# Antibody Fv variants against ribosomal protein bL21

The target is the bacterial large ribosomal subunit protein bL21.

Target sequence (its residues carry no prefix): MFAIIETGGKQYKVQEGDVIYIEKLDQTAGENVTFDRVLAVSKGDGLVTGAPVVSGATVSGKVEKQGRGQKIIVYKYKAKKNYRRKQGHRQPYTKVTIEKIQA

Starting Fv (heavy chain H: and light chain L:, each numbered sequentially): VH: QVQLVQSGAEVKKPGASVKVSCKASGYTFTDYYMHWVRQAPGQGLEWIGYIYPKNGYTYYNQKFKNRVTMTRDTSTSTAYMELSRLRSEDTAVYYCAREADPDELPSSIILIWGQGTTLTVSS VL: DIQMTQSPSSLSASVGDRVTITCKASQSVSTEGPNFLNWYQQKPGKAPKLLIYAASNLQSGVPSRFSGSGSGTDFTLTISPVQAEDFATYYCQQEVGPPPTFGAGTKLELK

Predicted structure:
């Protein structure tokens, strides 16, 4: 059984026990999270899709860590002066263990 | 100066327990995950688990889950690892290691290591 | 657990040589962009020292003769030119799956 969840403007395909790296949430390590925007769930032989969400479906998880990824170099352009600026940035993420898919 | 100073060498018999300490200095102890890693003589490195000192959350390698306990004392900036029901294969050097600063490196990078604590388990 | 296989287990080199050490993961460690693969150096009696993070990024203070490359399951550490102080054991380490796992190490011996 798997689900497609939406959080932080992104979609993730998840199964129970998966460890995923998602857009930052505010919870600290050890806190529970519930994802109530479930776009699809695989049940039995079929896929149930939402319009836009599958009514009554949730996915729960536990926050393992708040972190940052690799450094990303960001270029900025000014159209009038046609130059670029270099900034270092590491993408924040939340590491989550998926515990249960409730359909 | 960021520094991790571990407790001294231990000699134990099979079936006993050991508690290794790791005193942190030079940074805000509660802000960084602390890992424990061991190395048996002539062998590679084996990850045991981590603790988040701010709230005490722990995550253990499944291999050790039933025998290891990680704790911390935030008032003394000290992390602890206790390993119970010791066996001869637990003979190793045990390291505490702090994660990198997330503003400088990816968060999960293990960067600052203690000097190691030698544990010998023998009859 | 993700197994990390290093090759070779040991090798001998002279000062000035180019050395390549490989690391192969039993499953991809590049999931969703970042390469969750690090390289450590360990000298006898010392704690490991970070050399390379995220497959190819050189840690501060590490000489530029060290470089890393690869993605997915296949990674390399290159030392060129080898110096006398590079005699050590080198470990790759993945941080994707719990638990993080290390390769068995590659011992570099000076001829």
């Amino acid at each position: 059984m798997f689900a497609i969840i939406e959080t932080g403007g992104k979609q993730y395909k998840v199964q129970e026990g998966d460890v995923i790296y998602i857009e930052k949430l505010d919870q600290t390590a050890g806190e529970n999270v519930t994802f109530d925007r479930v776009l699809a769930v695989s049940k039995g032989d079929g896929l149930v899709t939402g319009a836009p969400v599958v009514s009554g479906a949730t996915v729960s998880g536990k926050v393992e860590k708040q972190g940052r990824g690799q450094k990303i170099i960001v270029y900025k352009y000014k159209a009038k002066k046609n130059y670029r600026r270099k900034q270092g940035h590491r993408q924040p993420y939340t590491k989550v263990t998926i515990e249960k898919i409730q359909a | 100066q960021v520094q991790l100073v571990q407790s001294g060498a231990e000699v134990k018999k099979p079936g006993a327990s050991v508690k290794v300490s790791c005193k942190a200095s030079g940074y805000t102890f509660t802000d960084y995950y602390m890992h424990w890693v061991r190395q048996a003589p002539g062998q590679g490195l084996e990850w045991i688990g981590y603790i988040y000192p701010k709230n005490g959350y722990t995550y253990y390698n499944q291999k050790f889950k039933n025998r290891v306990t990680m704790t911390r004392d935030t008032s003394t900036s000290t992390a602890y690892m206790e390993l119970s029901r010791l066996r001869s294969e637990d003979t190793a050097v045990y390291y505490c290691a702090r994660e990198a600063d997330p503003d400088e490196l990816p968060s999960s990078i293990i960067l600052i290591w203690g000097q190691g604590t030698t544990l010998t388990v023998s009859s | 657990d993700i197994q990390m296989t290093q090759s070779p287990s040991s090798l001998s080199a002279s000062v000035g040589d180019r050395v390549t050490i490989t690391c192969k993961a039993s499953q991809s460690v590049s999931t969703e962009g970042p390469n969750f693969l690090n390289w450590y150096q360990q000298k006898p009696g010392k704690a490991p020292k970070l050399l390379i993070y995220a497959a190819s990024n050189l840690q501060s203070g590490v000489p530029s003769r060290f470089s890393g490359s690869g993605s997915g399951t296949d990674f390399t550490l290159t030392i060129s030119p080898v110096q006398a102080e590079d005699f050590a054991t080198y470990y790759c380490q993945q941080e994707v799956g719990p638990p993080p796992t290390f390769g068995a190490g590659t011992k570099l011996e000076l001829k």

All structures and effects on binding described here come from computation, not experiment.

## The Glu64–Arg68 strand and its surroundings

The first variant puts aspartate in place of H:Ser108 in CDR-H3 and tyrosine in place of L:Gly33 in CDR-L1. The serine only grazes Lys65 and Tyr93, and the glycine has no lasting target contact. Relative to the starting design, predicted binding improves, and this variant becomes the running best.

H:Asp108 forms salt bridges with Lys65 and Lys95. L:Tyr33 lies against Tyr21, Gln91 and Tyr93 and hydrogen-bonds to Glu23. Charge pairing and newly buried surface are both plausible contributors, but their shares cannot be separated here.

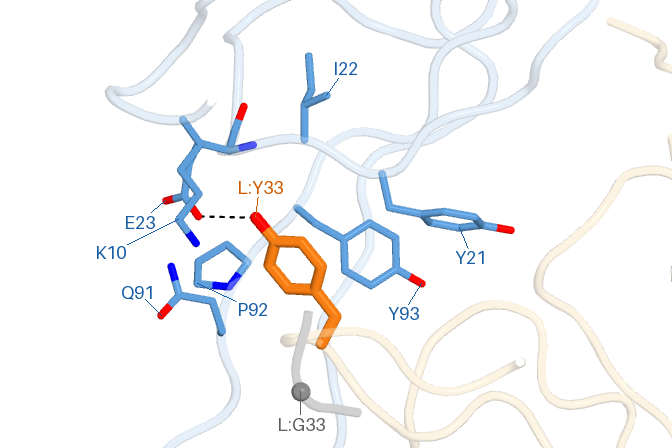
Tyrosine (orange) in place of L:Gly33 (gray, old binder laid onto the new pose), with target residues including Tyr21, Glu23, Gln91 and Tyr93 in blue. Each close-up shows one of several predicted models, with close polar atoms joined by dashes; the text follows the consensus of the predictions, so the two can differ.

In CDR-H2, phenylalanine goes in place of H:Tyr50 and asparagine in place of H:Tyr52. H:Tyr50 hydrogen-bonds to Glu64 and rests on Lys65, while H:Tyr52 touches Ala29. The short version for this pair: likely much worse binding than the running best.

No reliable bound pose emerges, so there are no new contacts to read. Losing the hydroxyl that serves Glu64, the ring beside Ala29, or both may be responsible.

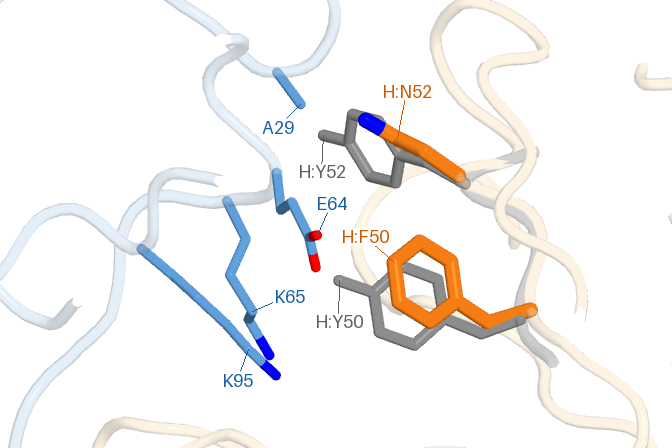
Phenylalanine in place of H:Tyr50 and asparagine in place of H:Tyr52, with Ala29, Glu64, Lys65 and Lys95.

Next comes aspartate in place of H:Ser107, a CDR-H3 residue that sits against Gly67 and hydrogen-bonds to the Arg68 backbone through both its side chain and its main chain. With this replacement, modelled binding comes out weaker than for the running best.

The aspartate bonds to the backbone of Gly67 and Arg68, but the main-chain pairing with Arg68 disappears. A small, neutral serine probably lets the backbones approach in a way that a charged carboxylate does not.

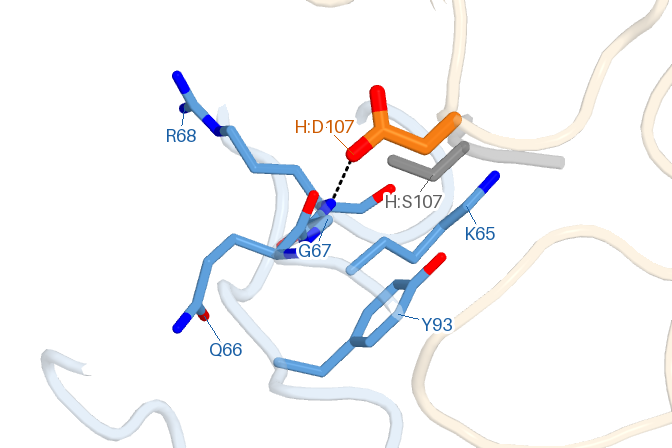
Aspartate in place of H:Ser107, with Lys65, Gln66, Gly67, Arg68 and Tyr93.

Another variant has asparagine in place of H:Tyr33 in CDR-H1 and leucine in place of L:Pro34 in CDR-L1. The tyrosine hydrogen-bonds to the Glu64 backbone and leans on Lys65, and the proline touches Tyr93. This variant is predicted to be a weaker binder than the running best.

H:Asn33 hardly reaches Lys65, and L:Leu34 meets Gly69 and Gln70. The light chain gains contacts with Tyr21, but H:Ser107 loses its bonds to Arg68. A looser hold on this target strand may explain the result, though neither replacement is tested alone.

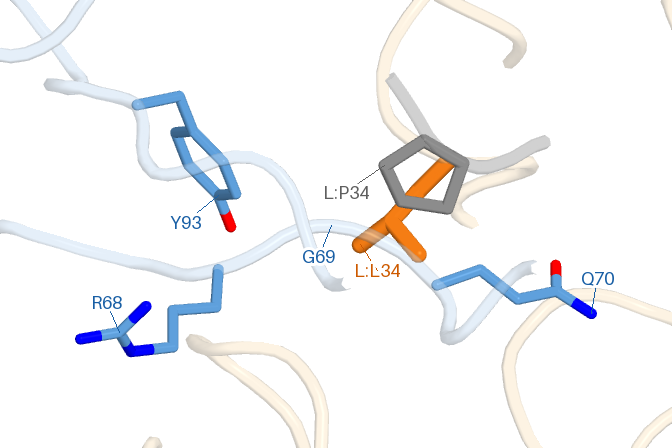
Leucine in place of L:Pro34, with Arg68, Gly69, Gln70 and Tyr93.

Glutamine in place of H:Asp108 alters the residue that forms salt bridges with Lys65 and Lys95. Relative to the running best, computed binding persists essentially unchanged, and aspartate stays.

The glutamine still lies against Lys65 and hydrogen-bonds to Lys95. A neutral polar partner for these lysines thus appears to serve about as well as a charged one.

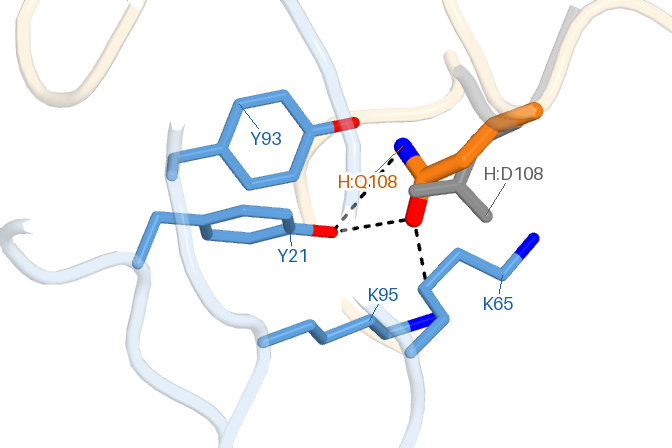
Glutamine in place of H:Asp108, with Tyr21, Lys65, Tyr93 and Lys95.

Proline in place of H:Tyr59 in CDR-H2 is paired with lysine in place of L:Pro98 in CDR-L3. The old residues touch Glu64 and Val19, respectively. The short version for these replacements: likely no change in binding, and neither is kept.

H:Pro59 makes only faint contact with Glu64, while L:Lys98 gives up Val19 for a salt bridge to that same glutamate. A loss and a gain may cancel, or both may matter little.

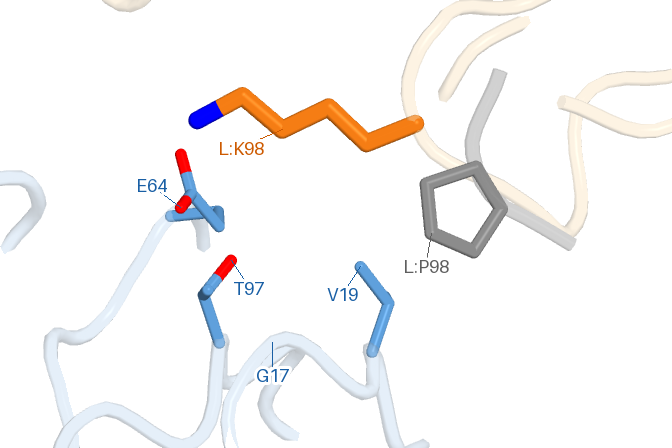
Lysine in place of L:Pro98, with Gly17, Val19, Glu64 and Thr97.

## The Gln70 loop and the Glu64–Lys65 patch

The next variant carries glutamine in place of H:Leu105 in CDR-H3 and methionine in place of L:Pro34. The leucine bonds to Arg90 through its backbone, and the proline rests on Tyr93. With both replacements, predicted binding comes out stronger than for the running best, and both are carried forward.

H:Gln105 keeps the bond to Arg90, and L:Met34 settles against Gln70. Neighbouring L:Tyr33 gains a main-chain hydrogen bond with the Gln70 backbone, plus packing against Ile22 and Glu23. Removing the proline may let CDR-L1 fit more closely, although the glutamine could also contribute.

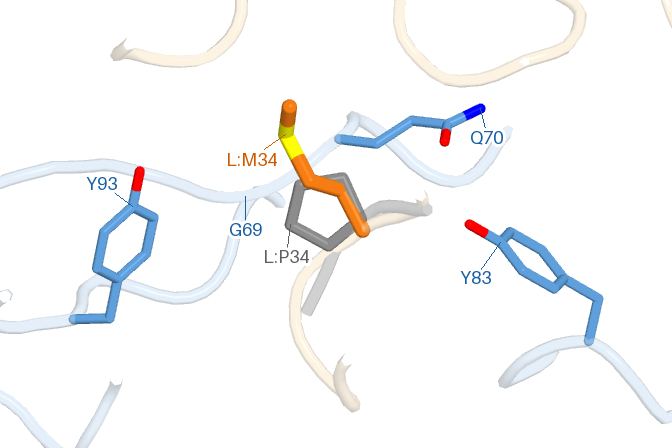
Methionine in place of L:Pro34, with Gly69, Gln70, Tyr83 and Tyr93.

Threonine in place of H:Tyr33 comes with aspartate in place of L:Asn57 in CDR-L2. The tyrosine engages Lys65 and the Glu64 backbone, and the asparagine hydrogen-bonds to Gln70. This variant is expected to be a weaker binder than the running best.

H:Thr33 merely brushes Lys65, as L:Asp57 does Gln70, and the backbones of H:Pro102 and H:Asp103 lose their bonds to Arg90. Threonine is probably too short to stand in for tyrosine, but the lost asparagine bond may matter too.

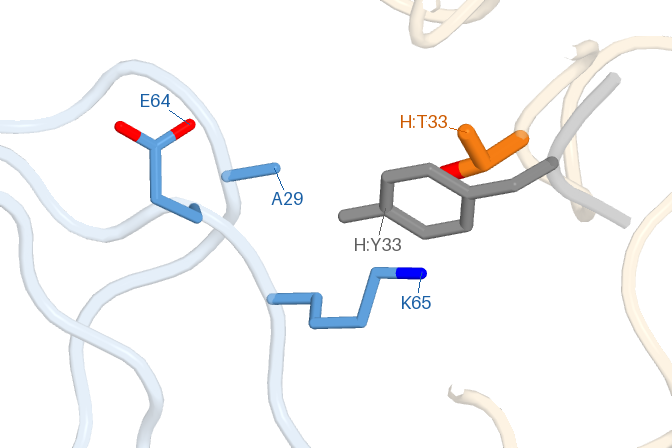
Threonine in place of H:Tyr33, with Ala29, Glu64 and Lys65.

Glutamate in place of H:Tyr50 changes a side chain that bonds to Glu64 and lies against Lys65. Relative to the running best, predicted binding deteriorates sharply.

The variant cannot be placed on the target with confidence. Glutamate removes both the ring and its hydrogen-bond donor, and would put a negative charge near Glu64. Together with the earlier phenylalanine-containing variant, this suggests that the site prefers a complete tyrosine.

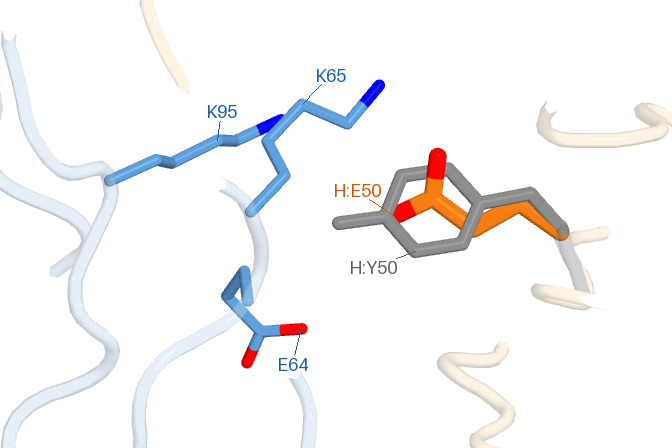
Glutamate in place of H:Tyr50, laid onto the earlier design's pose, with Glu64, Lys65 and Lys95.

Glutamine in place of H:Tyr33 is combined with histidine in place of L:Ala54 in CDR-L2. The tyrosine contacts Glu64 and Lys65, and the alanine sits against Gln70. The short version for this combination: likely far worse binding than the running best.

H:Gln33 preserves the bond to the Glu64 backbone but not the packing against Lys65, and L:His54 finds no stable partner. CDR-H3 also loses contacts with Gln70 and Arg90. Every replacement of H:Tyr33 reduces its contact with Lys65, which points to a role for the ring, though each comes with a light-chain change.

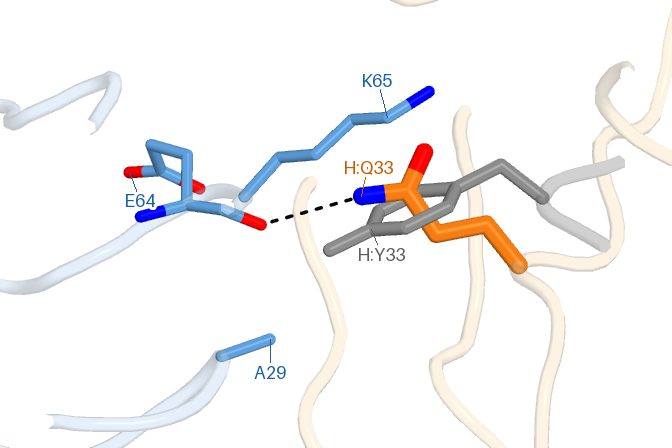
Glutamine in place of H:Tyr33, with Ala29, Glu64 and Lys65.

## The Val19–Tyr21 strand and neighbouring loops

Leucine goes in place of L:Pro98, whose target partner is Val19. With this replacement, computed binding comes out stronger than for the running best, and the leucine is kept.

L:Leu98 retains Val19 and also reaches Glu64 and Lys95. Its larger nonpolar side chain probably covers the valine together with the aliphatic stems of the charged residues. That appears to outweigh the packing lost at H:Tyr50, H:Tyr59 and L:Tyr33.

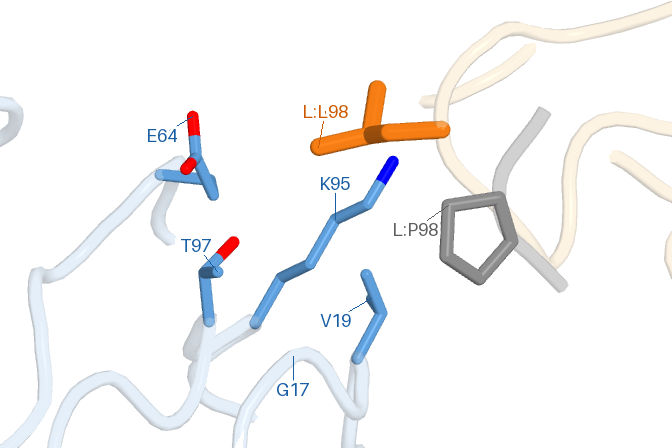
Leucine in place of L:Pro98, with Val19, Glu64, Lys95 and Thr97.

Also in CDR-L3, glycine goes in place of L:Glu95, which bonds to Tyr21 through its backbone. The glycine variant is predicted to be a stronger binder than the running best, and takes over that role.

The bond to Tyr21 remains, and H:Ser107 picks up packing against Gly67. These contacts do not readily explain the gain; added loop flexibility or the removal of a charge might.

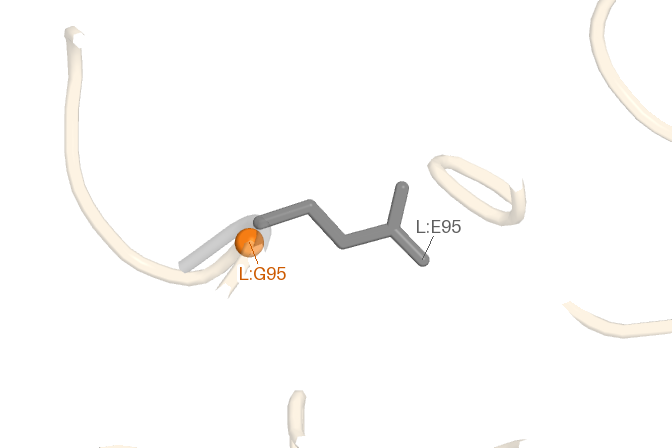
Glycine in place of L:Glu95, with no target residue near enough to be drawn.

Isoleucine in place of L:Tyr33 alters a residue that covers Tyr21, Gln91 and Tyr93, hydrogen-bonds to Glu23 and pairs with the Gln70 backbone. Relative to the running best, modelled binding stays about the same, and tyrosine remains.

L:Ile33 keeps only the packing against Tyr21 and Tyr93, so hydrophobic cover of those rings may be this position's main job. L:Glu32 also ceases to crowd the like-charged Glu23, which could offset the lost bonds.

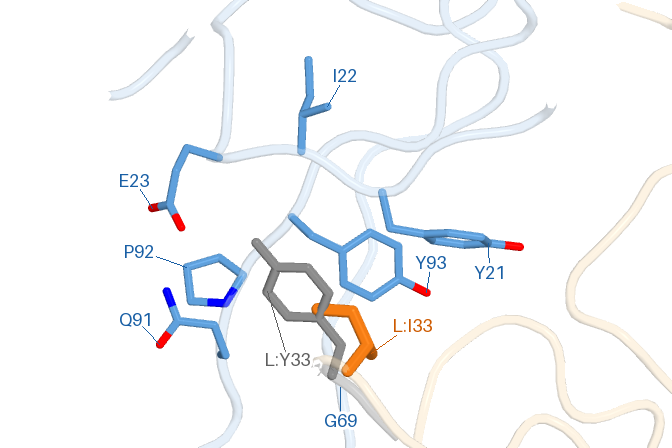
Isoleucine in place of L:Tyr33, with Tyr21, Glu23, Gln91 and Tyr93.

Phenylalanine in place of H:Asn55 in CDR-H2 accompanies leucine in place of L:Gly97 in CDR-L3. The asparagine hydrogen-bonds to the Ala29 backbone, and the glycine just skims Tyr21. The short version for this variant: likely much worse binding than the running best.

H:Phe55 trades the hydrogen bond for contact with Thr28. L:Leu97 meets Val19, while adjacent L:Leu98 loses Lys95. The missing bond, or strain from a side chain at a glycine position, could account for the drop.

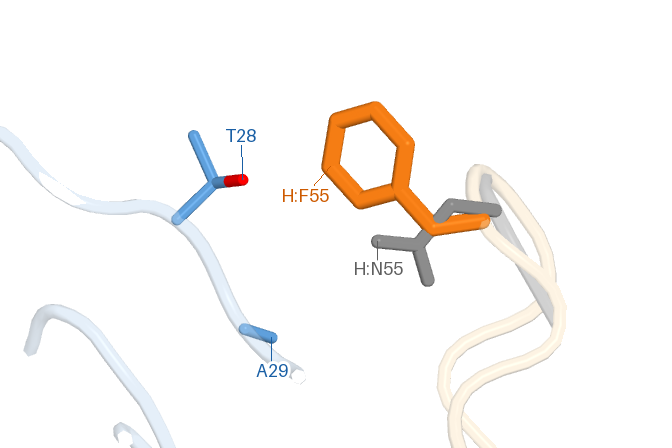
Phenylalanine in place of H:Asn55, with Thr28 and Ala29.

Proline in place of L:Leu98 restores the starting residue where leucine spans Val19, Glu64 and Lys95. With proline, predicted binding comes out weaker than for the running best.

Only the Val19 contact survives at this position. Gains at H:Tyr50, L:Tyr33 and L:Asn35 do not compensate, which supports the idea that leucine's reach matters.

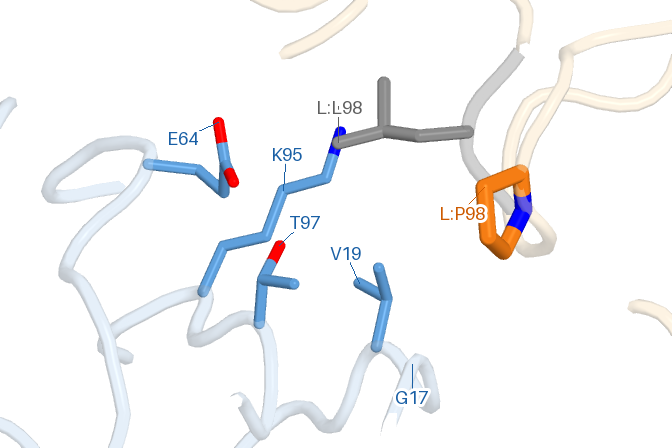
Proline in place of L:Leu98, with Val19, Glu64, Lys95 and Thr97.

Histidine in place of L:Met34 is joined by tyrosine in place of L:Leu98. The methionine touches Gln70, and the leucine touches Val19, Glu64 and Lys95. This variant is computed to be about level with the running best in binding, and is not adopted.

L:His34 lies against Gly69 and Gln70. L:Tyr98 covers the same residues as leucine and adds a hydrogen bond to Lys95, while H:Tyr50 loses its bond to Glu64 and L:Gly95 its bond to Tyr21. Both positions seem to tolerate other large side chains that preserve the packing.

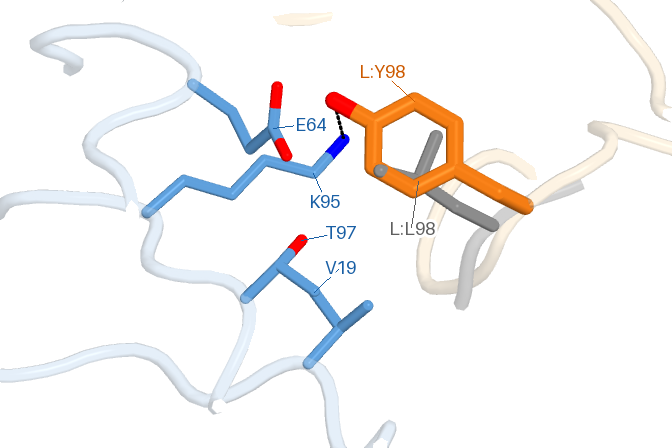
Tyrosine in place of L:Leu98, with Val19, Glu64, Lys95 and Thr97.

Threonine in place of L:Val96 is paired with proline in place of L:Leu98. The valine rests on Tyr21 and bonds to it through its own backbone, and the leucine covers Val19, Glu64 and Lys95. Relative to the running best, predicted binding deteriorates.

L:Thr96 scarcely contacts Tyr21, and L:Pro98 reaches only Val19. The proline alone already lowers predicted binding, so any further cost from threonine is uncertain.

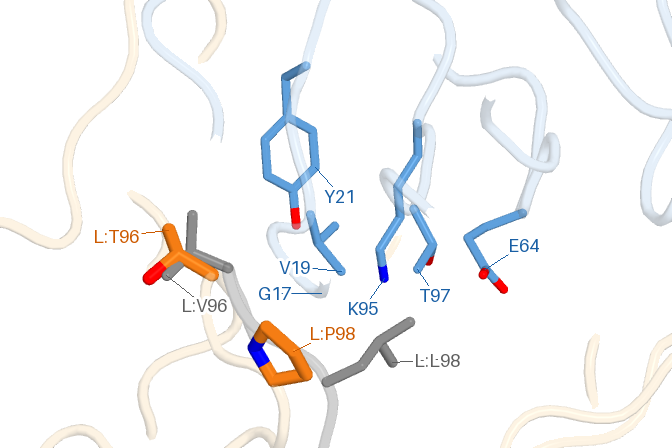
Proline in place of L:Leu98 and threonine in place of L:Val96, with Val19, Tyr21, Glu64 and Lys95.

## The interface as a whole

The overall best design carries H:Gln105, H:Asp108, L:Tyr33, L:Met34, L:Gly95 and L:Leu98. It is predicted to bind far better than the starting Fv, and its interface is modelled with confidence.

Its sequence: VH: QVQLVQSGAEVKKPGASVKVSCKASGYTFTDYYMHWVRQAPGQGLEWIGYIYPKNGYTYYNQKFKNRVTMTRDTSTSTAYMELSRLRSEDTAVYYCAREADPDEQPSDIILIWGQGTTLTVSS VL: DIQMTQSPSSLSASVGDRVTITCKASQSVSTEYMNFLNWYQQKPGKAPKLLIYAASNLQSGVPSRFSGSGSGTDFTLTISPVQAEDFATYYCQQGVGLPPTFGAGTKLELK

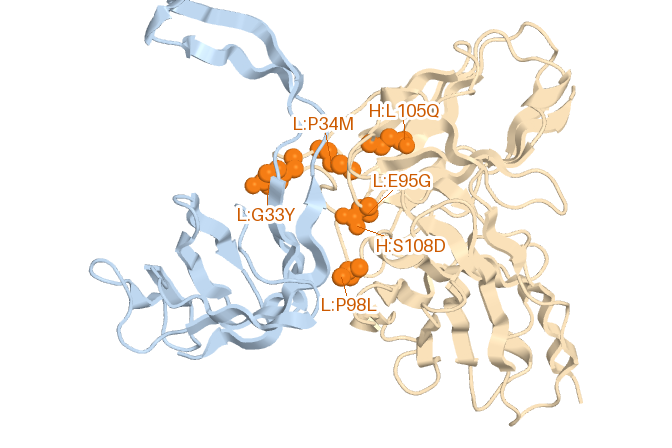
The whole final complex, with the target in pale blue, the binder in pale orange and side chains that differ from the start as orange spheres.

On the heavy chain, the predictions favor tyrosines around Glu64 and Lys65: H:Tyr50, H:Tyr33 and, judging by contacts alone, H:Tyr57. They favor small, neutral H:Ser107 against the Arg68 backbone, and either aspartate or glutamine at H:108 facing Lys65 and Lys95.

On the light chain, they favor a large side chain at L:98, such as leucine, that spans Val19, Glu64 and Lys95. Tyrosine or isoleucine at L:33 covers Tyr21 and Tyr93, methionine or perhaps histidine at L:34 suits Gln70, and glycine is preferred over glutamate at L:95.

The predictions disfavor acidic residues at H:50 and H:107, and proline at L:98. With less certainty, because the evidence comes from paired replacements, they also argue against shortening H:Tyr33 or H:Tyr52 and against adding bulk at H:Asn55, L:Ala54 or L:Gly97.